The target is a bacterial YbhB/YbcL family Raf kinase inhibitor-like protein.

Target sequence: MAITITSTVFIEGSMVPQEYTCDGEDISPPLAWSGVPDGTKSLALICDDPDAPMGTWVHWVLFNIPAHIMELPAKIPPEKIIQNGAKHGINDFRKFGYGGPCPPGGTHRYYFKLYALDTEINLEAGITKAQLLKTIEGHILAEGQLMGRYSR

Starting minibinder sequence: MKIIFKTKEDYKDFYILYYHVIKAEKYFKKKNKKLYKIFKKIRKFFKRQFKNAKKQYKKKGFR

Co-folded model of the target and the binder:
Amino acid sequence: MAITITSTVFIEGSMVPQEYTCDGEDISPPLAWSGVPDGTKSLALICDDPDAPMGTWVHWVLFNIPAHIMELPAKIPPEKIIQNGAKHGINDFRKFGYGGPCPPGGTHRYYFKLYALDTEINLEAGITKAQLLKTIEGHILAEGQLMGRYSR
Amino acid sequence: MKIIFKTKEDYKDFYILYYHVIKAEKYFKKKNKKLYKIFKKIRKFFKRQFKNAKKQYKKKGFR
């Protein structure tokens, strides 16, 4: 099952605008999606960079997005629980919320991955990507991704 | 000066610090020229350390 996830500020494979990176305001980009299947109880979102020299670097962990939500605006606050009730996990910068692309060299790929789940996640804010993925194993109804590039 | 990372966690800490130095440099660019120049120098130092760490990783690995 496939979710289509897009942004109004970059397209699949294109460069992430500087505003959403460490070279700008470092705010989360706006995202929108479609194709969420019937039976979805919540959504989870992970942004990560597989091209980091020491292995995948996690930029954003967000879970329990309500099933009826079909978009996120830019500049999601880095709070434990955001306005729509979703909860943040901890990224590899050791903070809640989004940390933008900041490659020390070369062009890196940044994947925004969205998962439609048949359950809500009964965990507190502050979980890692690894903890989230372990919890949703067997619960994924559909998924999709959007990839942006960045170099500095 | 050359920094040698003993573990992947040391490298991660250094990268997190680099991330914050970049943001500090940008923050002071139009607010305080002395601090801007200091953080620019620190950022350039970190860039050299990442080049050195890449060579170290290729030789030894952090396994």

All structures and outcomes here are computed predictions about the interface, not measurements.

The first variant combines Ile16→Lys and Lys23→Arg in the binder's helix 1 with Tyr57→Phe in helix 2. On the target, Ile16 rests against Trp57, Phe93 and Arg94, Lys23 forms a salt bridge with Asp26, and Tyr57 touches Met54. The variant is expected to be a far weaker binder than the starting design. Lys16 loses the target's Trp57 and brings a positive charge near Arg94, a likely source of harm. Arg23 trades the salt bridge for hydrogen bonds to the target backbone at Cys22 and Gly24, while Phe57 meets the target's Pro53 and Met54.

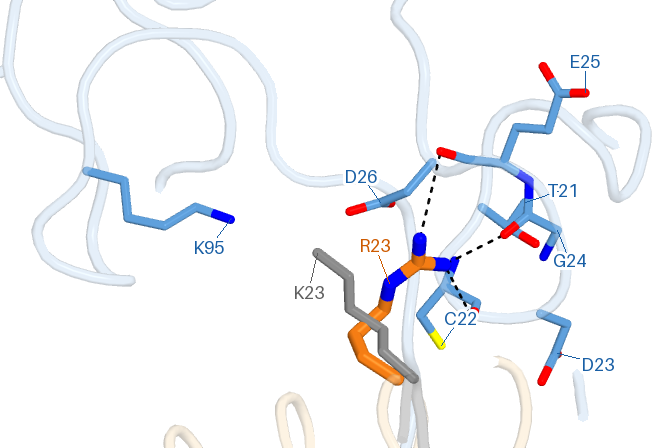
Lys23→Arg is shown near the target's Cys22, Gly24 and Asp26, with the old side chain gray, the new one orange and target residues blue. Here and below, any dashes link polar atoms that lie close in one sampled model; only those that persist from model to model count as bonds in the text.

Lys54→Glu, also made on the starting design, changes a helix 2 residue with no stable target contact. It scores above the start and becomes the best design so far. Glu54 has no stable partner either, although the binder's Tyr15 gains packing against the target's Cys102. The contacts offer no clear explanation, but trimming the positive charge of this lysine-rich binder may help.

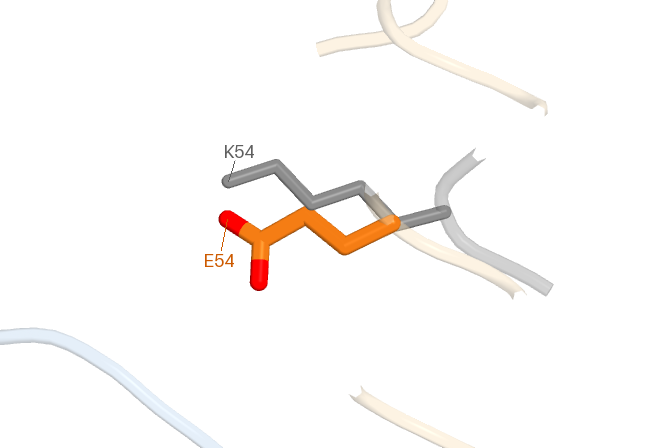
Lys54→Glu is shown with no target residue close enough to draw.

Tyr11→Met replaces a helix 1 ring that lies against the target's Pro53 and Met54. The variant scores about level with the best design so far and is not kept. Methionine touches the same two residues, suggesting that this nonpolar patch does not require an aromatic partner.

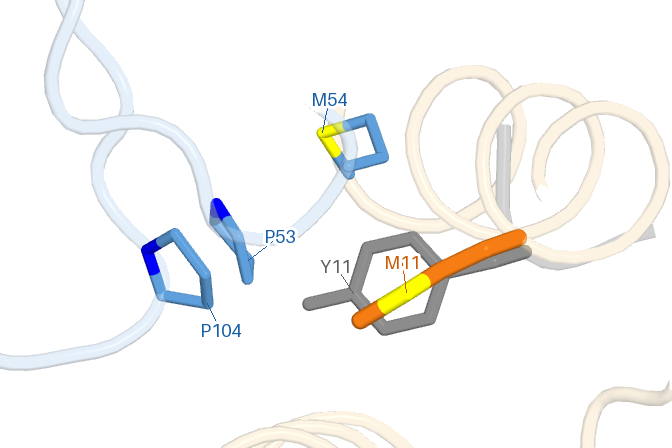
Tyr11→Met is shown beside the target's Pro53, Met54 and Pro104.

Tyr15→Phe, Lys23→Tyr and Tyr57→Trp are made together. Tyr15, in helix 1, contacts the target's Trp57, Phe93, Cys102 and Pro104 and hydrogen-bonds to the Cys102 backbone; Lys23 and Tyr57 meet the target's Asp26 and Met54, respectively. A weaker binder is predicted. Phe15 keeps the packing but lacks the hydroxyl for the hydrogen bond, Tyr23 replaces the salt bridge with a hydrogen bond, and the new tryptophan only grazes the target's Pro53 and Met54. Any of these changes could contribute.

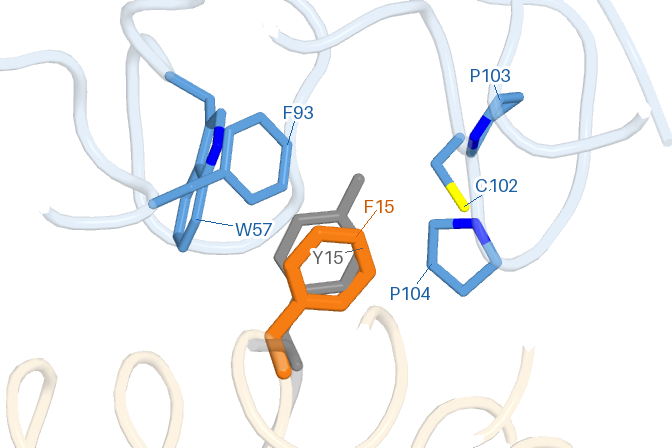
Tyr15→Phe is shown among the target's Trp57, Phe93, Cys102 and Pro104.

The next variant carries Ile22→Tyr and Lys26→Thr in helix 1 and Phe62→Trp in the C-terminal loop. On the target, Ile22 touches Cys22 and Arg152, Lys26 touches Asp23 and Gly24, and Phe62 touches Met54. The result scores below the best design so far. Tyr22 adds hydrogen bonds to the target's Asp23 and Arg152, Thr26 adds one to its Cys22 backbone, and Trp62 stays on Met54. However, the binder's Tyr15 and Tyr19 both lose some packing, so the bulky ring at position 22 may disturb its neighbours.

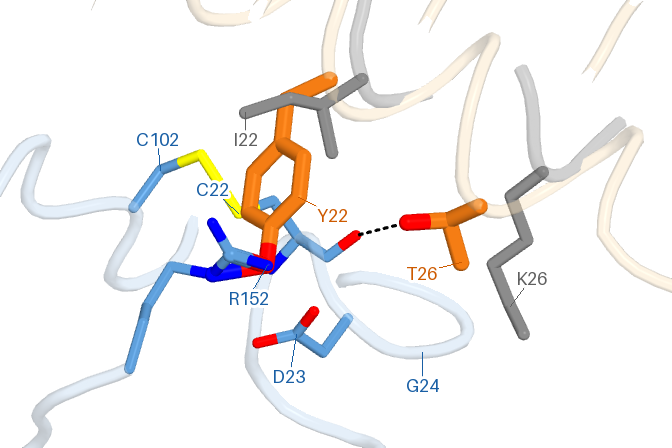
Ile22→Tyr and Lys26→Thr are shown with the target's Cys22, Asp23, Gly24 and Arg152.

Asp13→Phe, Tyr15→Gln and Phe50→Tyr alter a helix 1 salt bridge to the target's Arg94, the broadly packed Tyr15 ring, and a helix 2 contact with the target's Pro104. This variant is expected to bind more weakly. Phe13 hardly reaches Arg94 and Gln15 retains only the target's Trp57, while Tyr50 remains on Pro104. The lost charge pair and lost ring packing are both plausible causes.

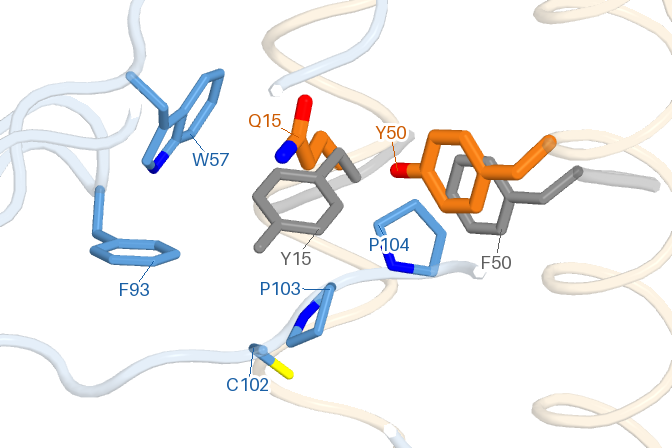
Tyr15→Gln and Phe50→Tyr are shown with the target's Trp57, Phe93 and Pro104.

Tyr11→Trp enlarges the ring that meets the target's Pro53 and Met54. Predicted binding is essentially unchanged, and tyrosine stays. Trp11 keeps both contacts and also reaches the target's Pro104, so extra surface here appears to bring little.

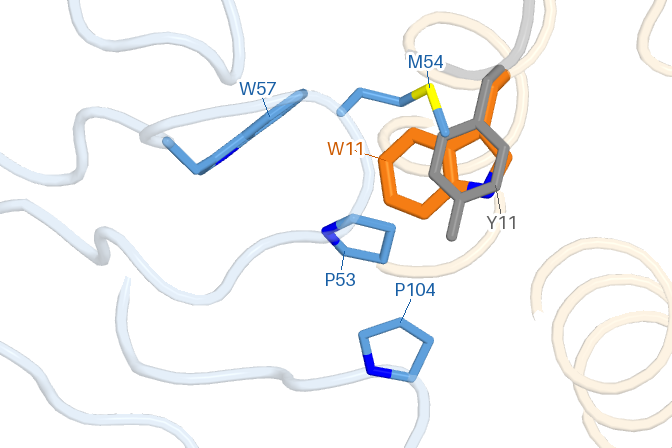
Tyr11→Trp is shown near the target's Pro53, Met54 and Pro104.

Tyr18→Leu and Tyr19→Glu in helix 1 accompany Lys47→Val in helix 2. Tyr18 lies on the target's Pro104 and hydrogen-bonds to Arg152, two residues that Lys47 only brushes. Tyr19 contacts the target's Cys22, Asp26, Phe93, Lys95 and Cys102, with a hydrogen bond to Asp26. The combination scores below the best design so far. Leu18 and Val47 both touch Pro104, but the hydrogen bonds of both tyrosines are gone. Glu19 packs less widely and sits near the negative Asp26, which probably repels it.

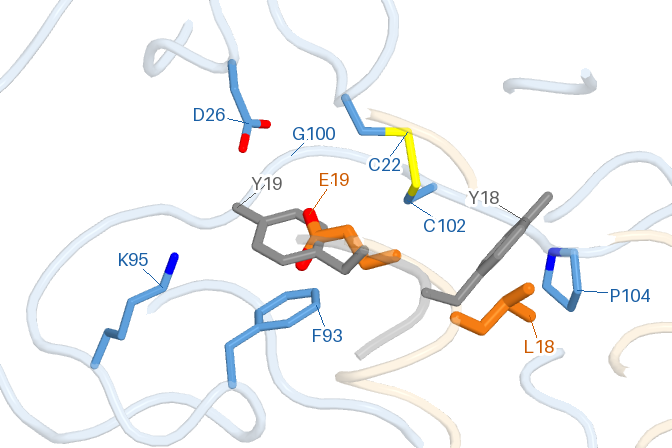
Tyr18→Leu and Tyr19→Glu are shown with the target's Asp26, Phe93, Cys102 and Pro104.

Asp13→Tyr, Tyr18→Gln and Lys47→Tyr revisit the salt bridge to the target's Arg94 and the two positions near its Pro104 and Arg152. The prediction is for weaker binding. Tyr13 makes only slight contact with Arg94, Gln18 exchanges its former partners for a hydrogen bond to the target's Cys102 backbone, and Tyr47 lies against the target's Pro104 and Gly105. The binder's Tyr15 also loses its hold on Cys102. The new contacts apparently do not make up for those removed.

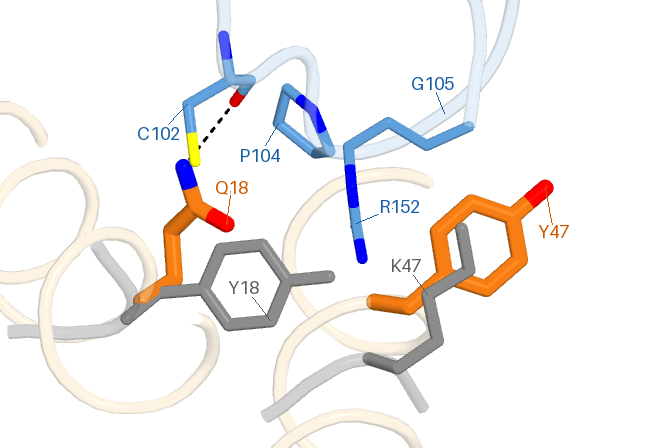
Tyr18→Gln and Lys47→Tyr are shown with the target's Cys102, Pro104, Gly105 and Arg152.

Another variant joins Tyr15→Val, Lys47→Ile and Arg63→Tyr. Tyr15 spans the target surface from Trp57 to Pro104, Lys47 skims the target's Pro104 and Arg152, and the terminal Arg63 has no lasting contact. It scores far below the best design so far. Ile47 and Tyr63 gain packing on the target's Pro104 and Met54, respectively, but Val15 reaches only Trp57. As with glutamine, a smaller residue at position 15 probably leaves this surface poorly covered.

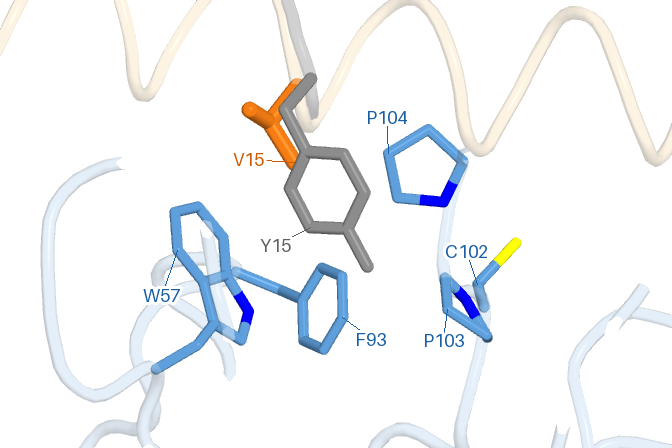
Tyr15→Val is shown among the target's Trp57, Phe93, Cys102 and Pro104.

Arg63→Asn changes only the binder's terminal residue, which has no regular partner on the target. The variant scores about the same and is set aside. Asn63 also forms no lasting contact, consistent with a position that contributes little to the interface.

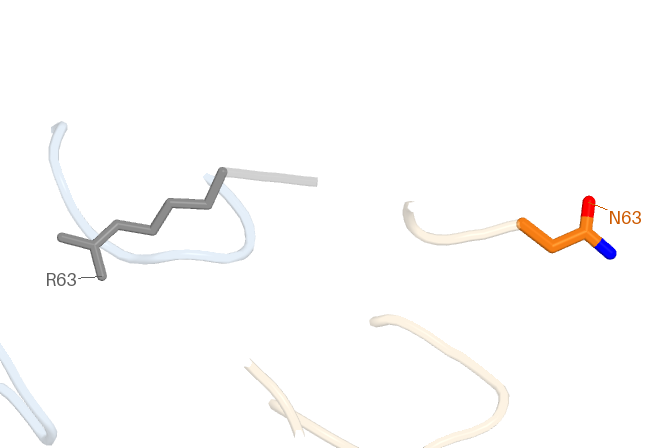
Arg63→Asn is shown with the old binder laid onto the new pose and no target residue close enough to draw.

Tyr11→Met, Ile22→Val and Lys26→Arg all fall in helix 1. On the target, Tyr11 meets Pro53 and Met54, Ile22 meets Cys22 and Arg152, and Lys26 meets Asp23 and Gly24. This variant is expected to be a stronger binder, and all three substitutions are carried forward. The earlier contacts at these positions persist, while Val22 adds the target's Cys102 and Arg26 hydrogen-bonds to the Asp23 backbone. The binder's Tyr18 also gains Cys102, whereas Tyr15 loses Phe93 and Cys102, including its hydrogen bond, which thus seems dispensable. Because Met11 alone made no clear difference, the gain may come from Val22, Arg26 or the combination.

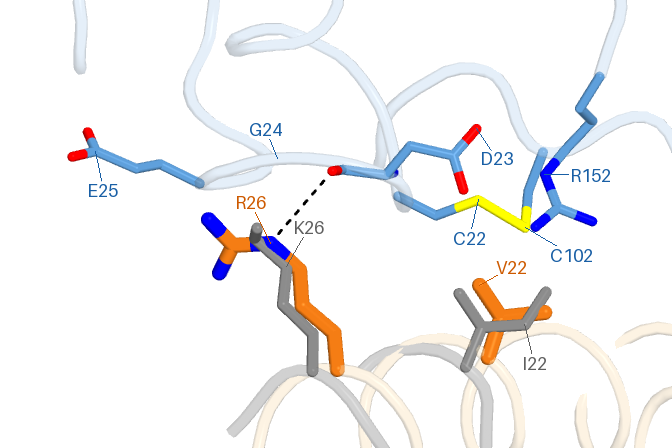
Ile22→Val and Lys26→Arg are shown with the target's Cys22, Asp23, Cys102 and Arg152.

Phe5→Leu, Lys12→Glu and Lys51→Leu come next. Lys12, in helix 1, rests on the target's Met54 and Trp57, while Phe5 in a loop and Lys51 in helix 2 have no consistent contacts. The variant is roughly tied with the best design so far and is not adopted. Glu12 keeps both partners, Leu5 gains none, and Leu51 just grazes the target's Gly105. Position 12 seems to tolerate either charge, perhaps because it packs through the carbon portion of its side chain.

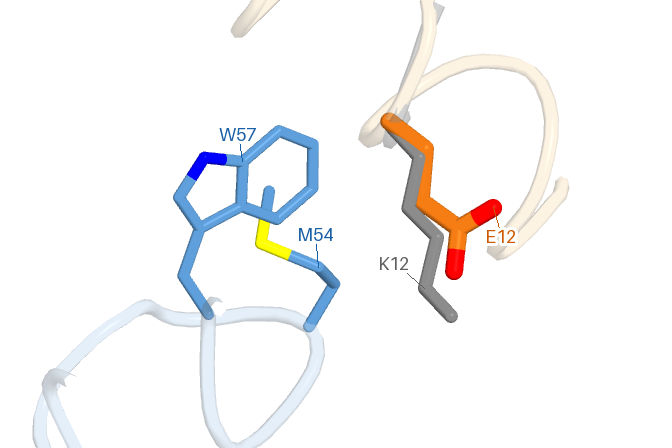
Lys12→Glu is shown beside the target's Met54 and Trp57.

Lys12→Glu is then combined with Lys31→Arg in a loop and Arg48→Lys in helix 2. Of the three original residues, only Lys12 steadily touches the target, at Met54 and Trp57. No appreciable change in binding is predicted, and nothing is carried forward. Glu12 retains Trp57, and the binder's Lys8 picks up Met54. The other two substitutions preserve charge and form no stable contacts, which probably limits their effect.

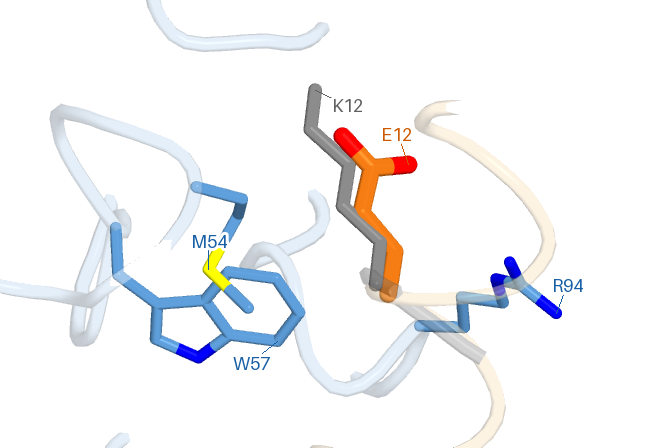
Lys12→Glu is shown with the target's Met54, Trp57 and Arg94.

Val22→Leu lengthens the side chain that sits against the target's Cys22, Cys102 and Arg152. It scores below the best design so far. Leu22 keeps Arg152 but loses both cysteines, and the binder's Tyr18 loses Cys102. Tyr15 recovers its earlier packing and hydrogen bond, evidently without compensating. Valine and isoleucine branch next to the backbone, and that shape may fit this spot better than leucine or tyrosine does.

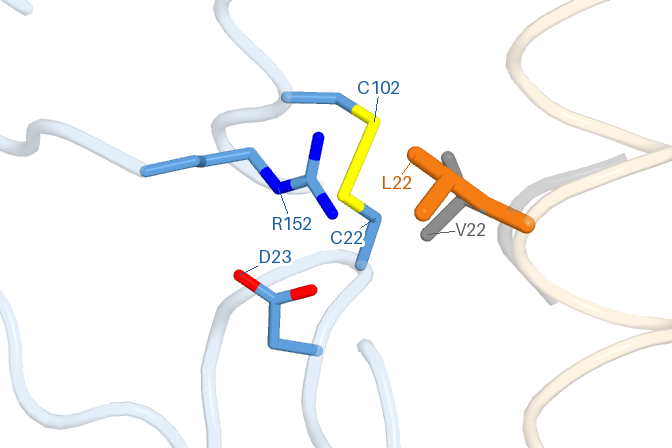
Val22→Leu is shown near the target's Cys22, Cys102 and Arg152.

Lys12→Glu, Phe50→Leu and Lys51→Leu are made together. Lys12 touches the target's Met54 and Trp57, Phe50 lies on its Pro104, and Lys51 has no stable partner. The variant scores above the best design so far and replaces it. Glu12 keeps Trp57, and both leucines now contact Pro104. The binder's Glu54 reaches the target's Pro53, and the binder's Lys8 and Tyr57 reach Met54. Helix 2 may settle more closely against this nonpolar surface. Glu12 and Leu51 brought no gain alongside Leu5, which points toward Leu50 or its pairing with Leu51, though no variant isolates it.

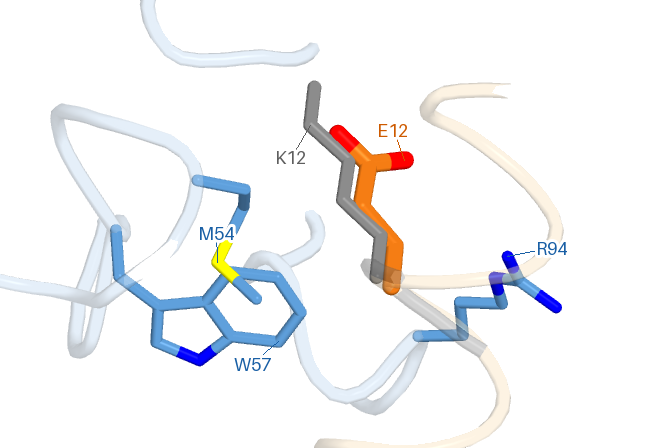
Lys12→Glu is shown near the target's Met54, Trp57 and Arg94.

Ile16→Glu, Leu51→Phe and Glu54→Met involve both helices. On the target, Ile16 contacts Trp57, Phe93 and Arg94, Leu51 contacts Pro104, and Glu54 contacts Pro53. A far weaker binder is expected. Glu16 keeps its neighbours and even forms a salt bridge with Arg94, Phe51 loses stable contact, and the new methionine stays on Pro53. Both lysine and glutamate at position 16 accompany large losses, suggesting that burying either charge against these aromatic residues is costly, although neither is tested alone.

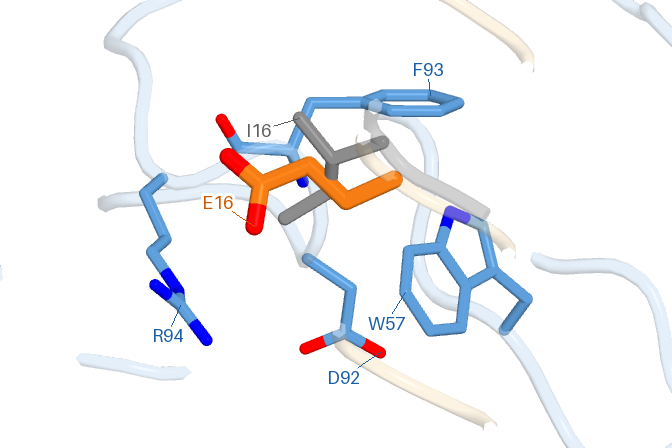
Ile16→Glu is shown among the target's Trp57, Phe93 and Arg94.

The best design overall carries Tyr11→Met, Lys12→Glu, Ile22→Val, Lys26→Arg, Phe50→Leu, Lys51→Leu and Lys54→Glu. It is expected to be a far stronger binder than the start, and its interface is predicted with confidence.

Final sequence: MKIIFKTKEDMEDFYILYYHVVKAERYFKKKNKKLYKIFKKIRKFFKRQLLNAEKQYKKKGFR

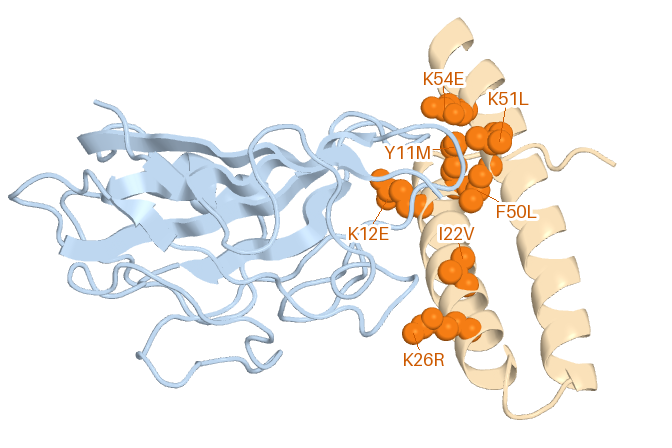
The final complex is shown with the target pale blue, the binder pale orange and the side chains that differ from the start as orange spheres.

The predictions favor a binder whose helix 1 carries the interface. It offers a hydrophobic Ile16 to the target's Trp57 and Phe93, and a broad aromatic Tyr15 to the target's Pro53, Met54, Trp57 and Pro104. Tyr18 and Tyr19 combine packing with hydrogen bonds to the target's Arg152 and Asp26, respectively, and a compact, β-branched Val22 fits against the target's Cys22 and Cys102. Around this core, the favored designs keep salt bridges from Asp13 to the target's Arg94 and from Lys23 to its Asp26, with Arg26 reaching its Asp23 backbone. In helix 2, leucines at positions 50 and 51 suit the target's Pro104, and glutamate is preferred to lysine at 54. Binder position 11 accepts methionine, tyrosine or tryptophan, and position 12 accepts either charge.

The predictions disfavor a charge at binder position 16, smaller nonaromatic residues at 15, an acid at 19, and leucine or tyrosine at 22. Apart from leucine at 22, these cautions rest on combined substitutions. An added hydrogen bond or salt bridge does not by itself ensure stronger predicted binding.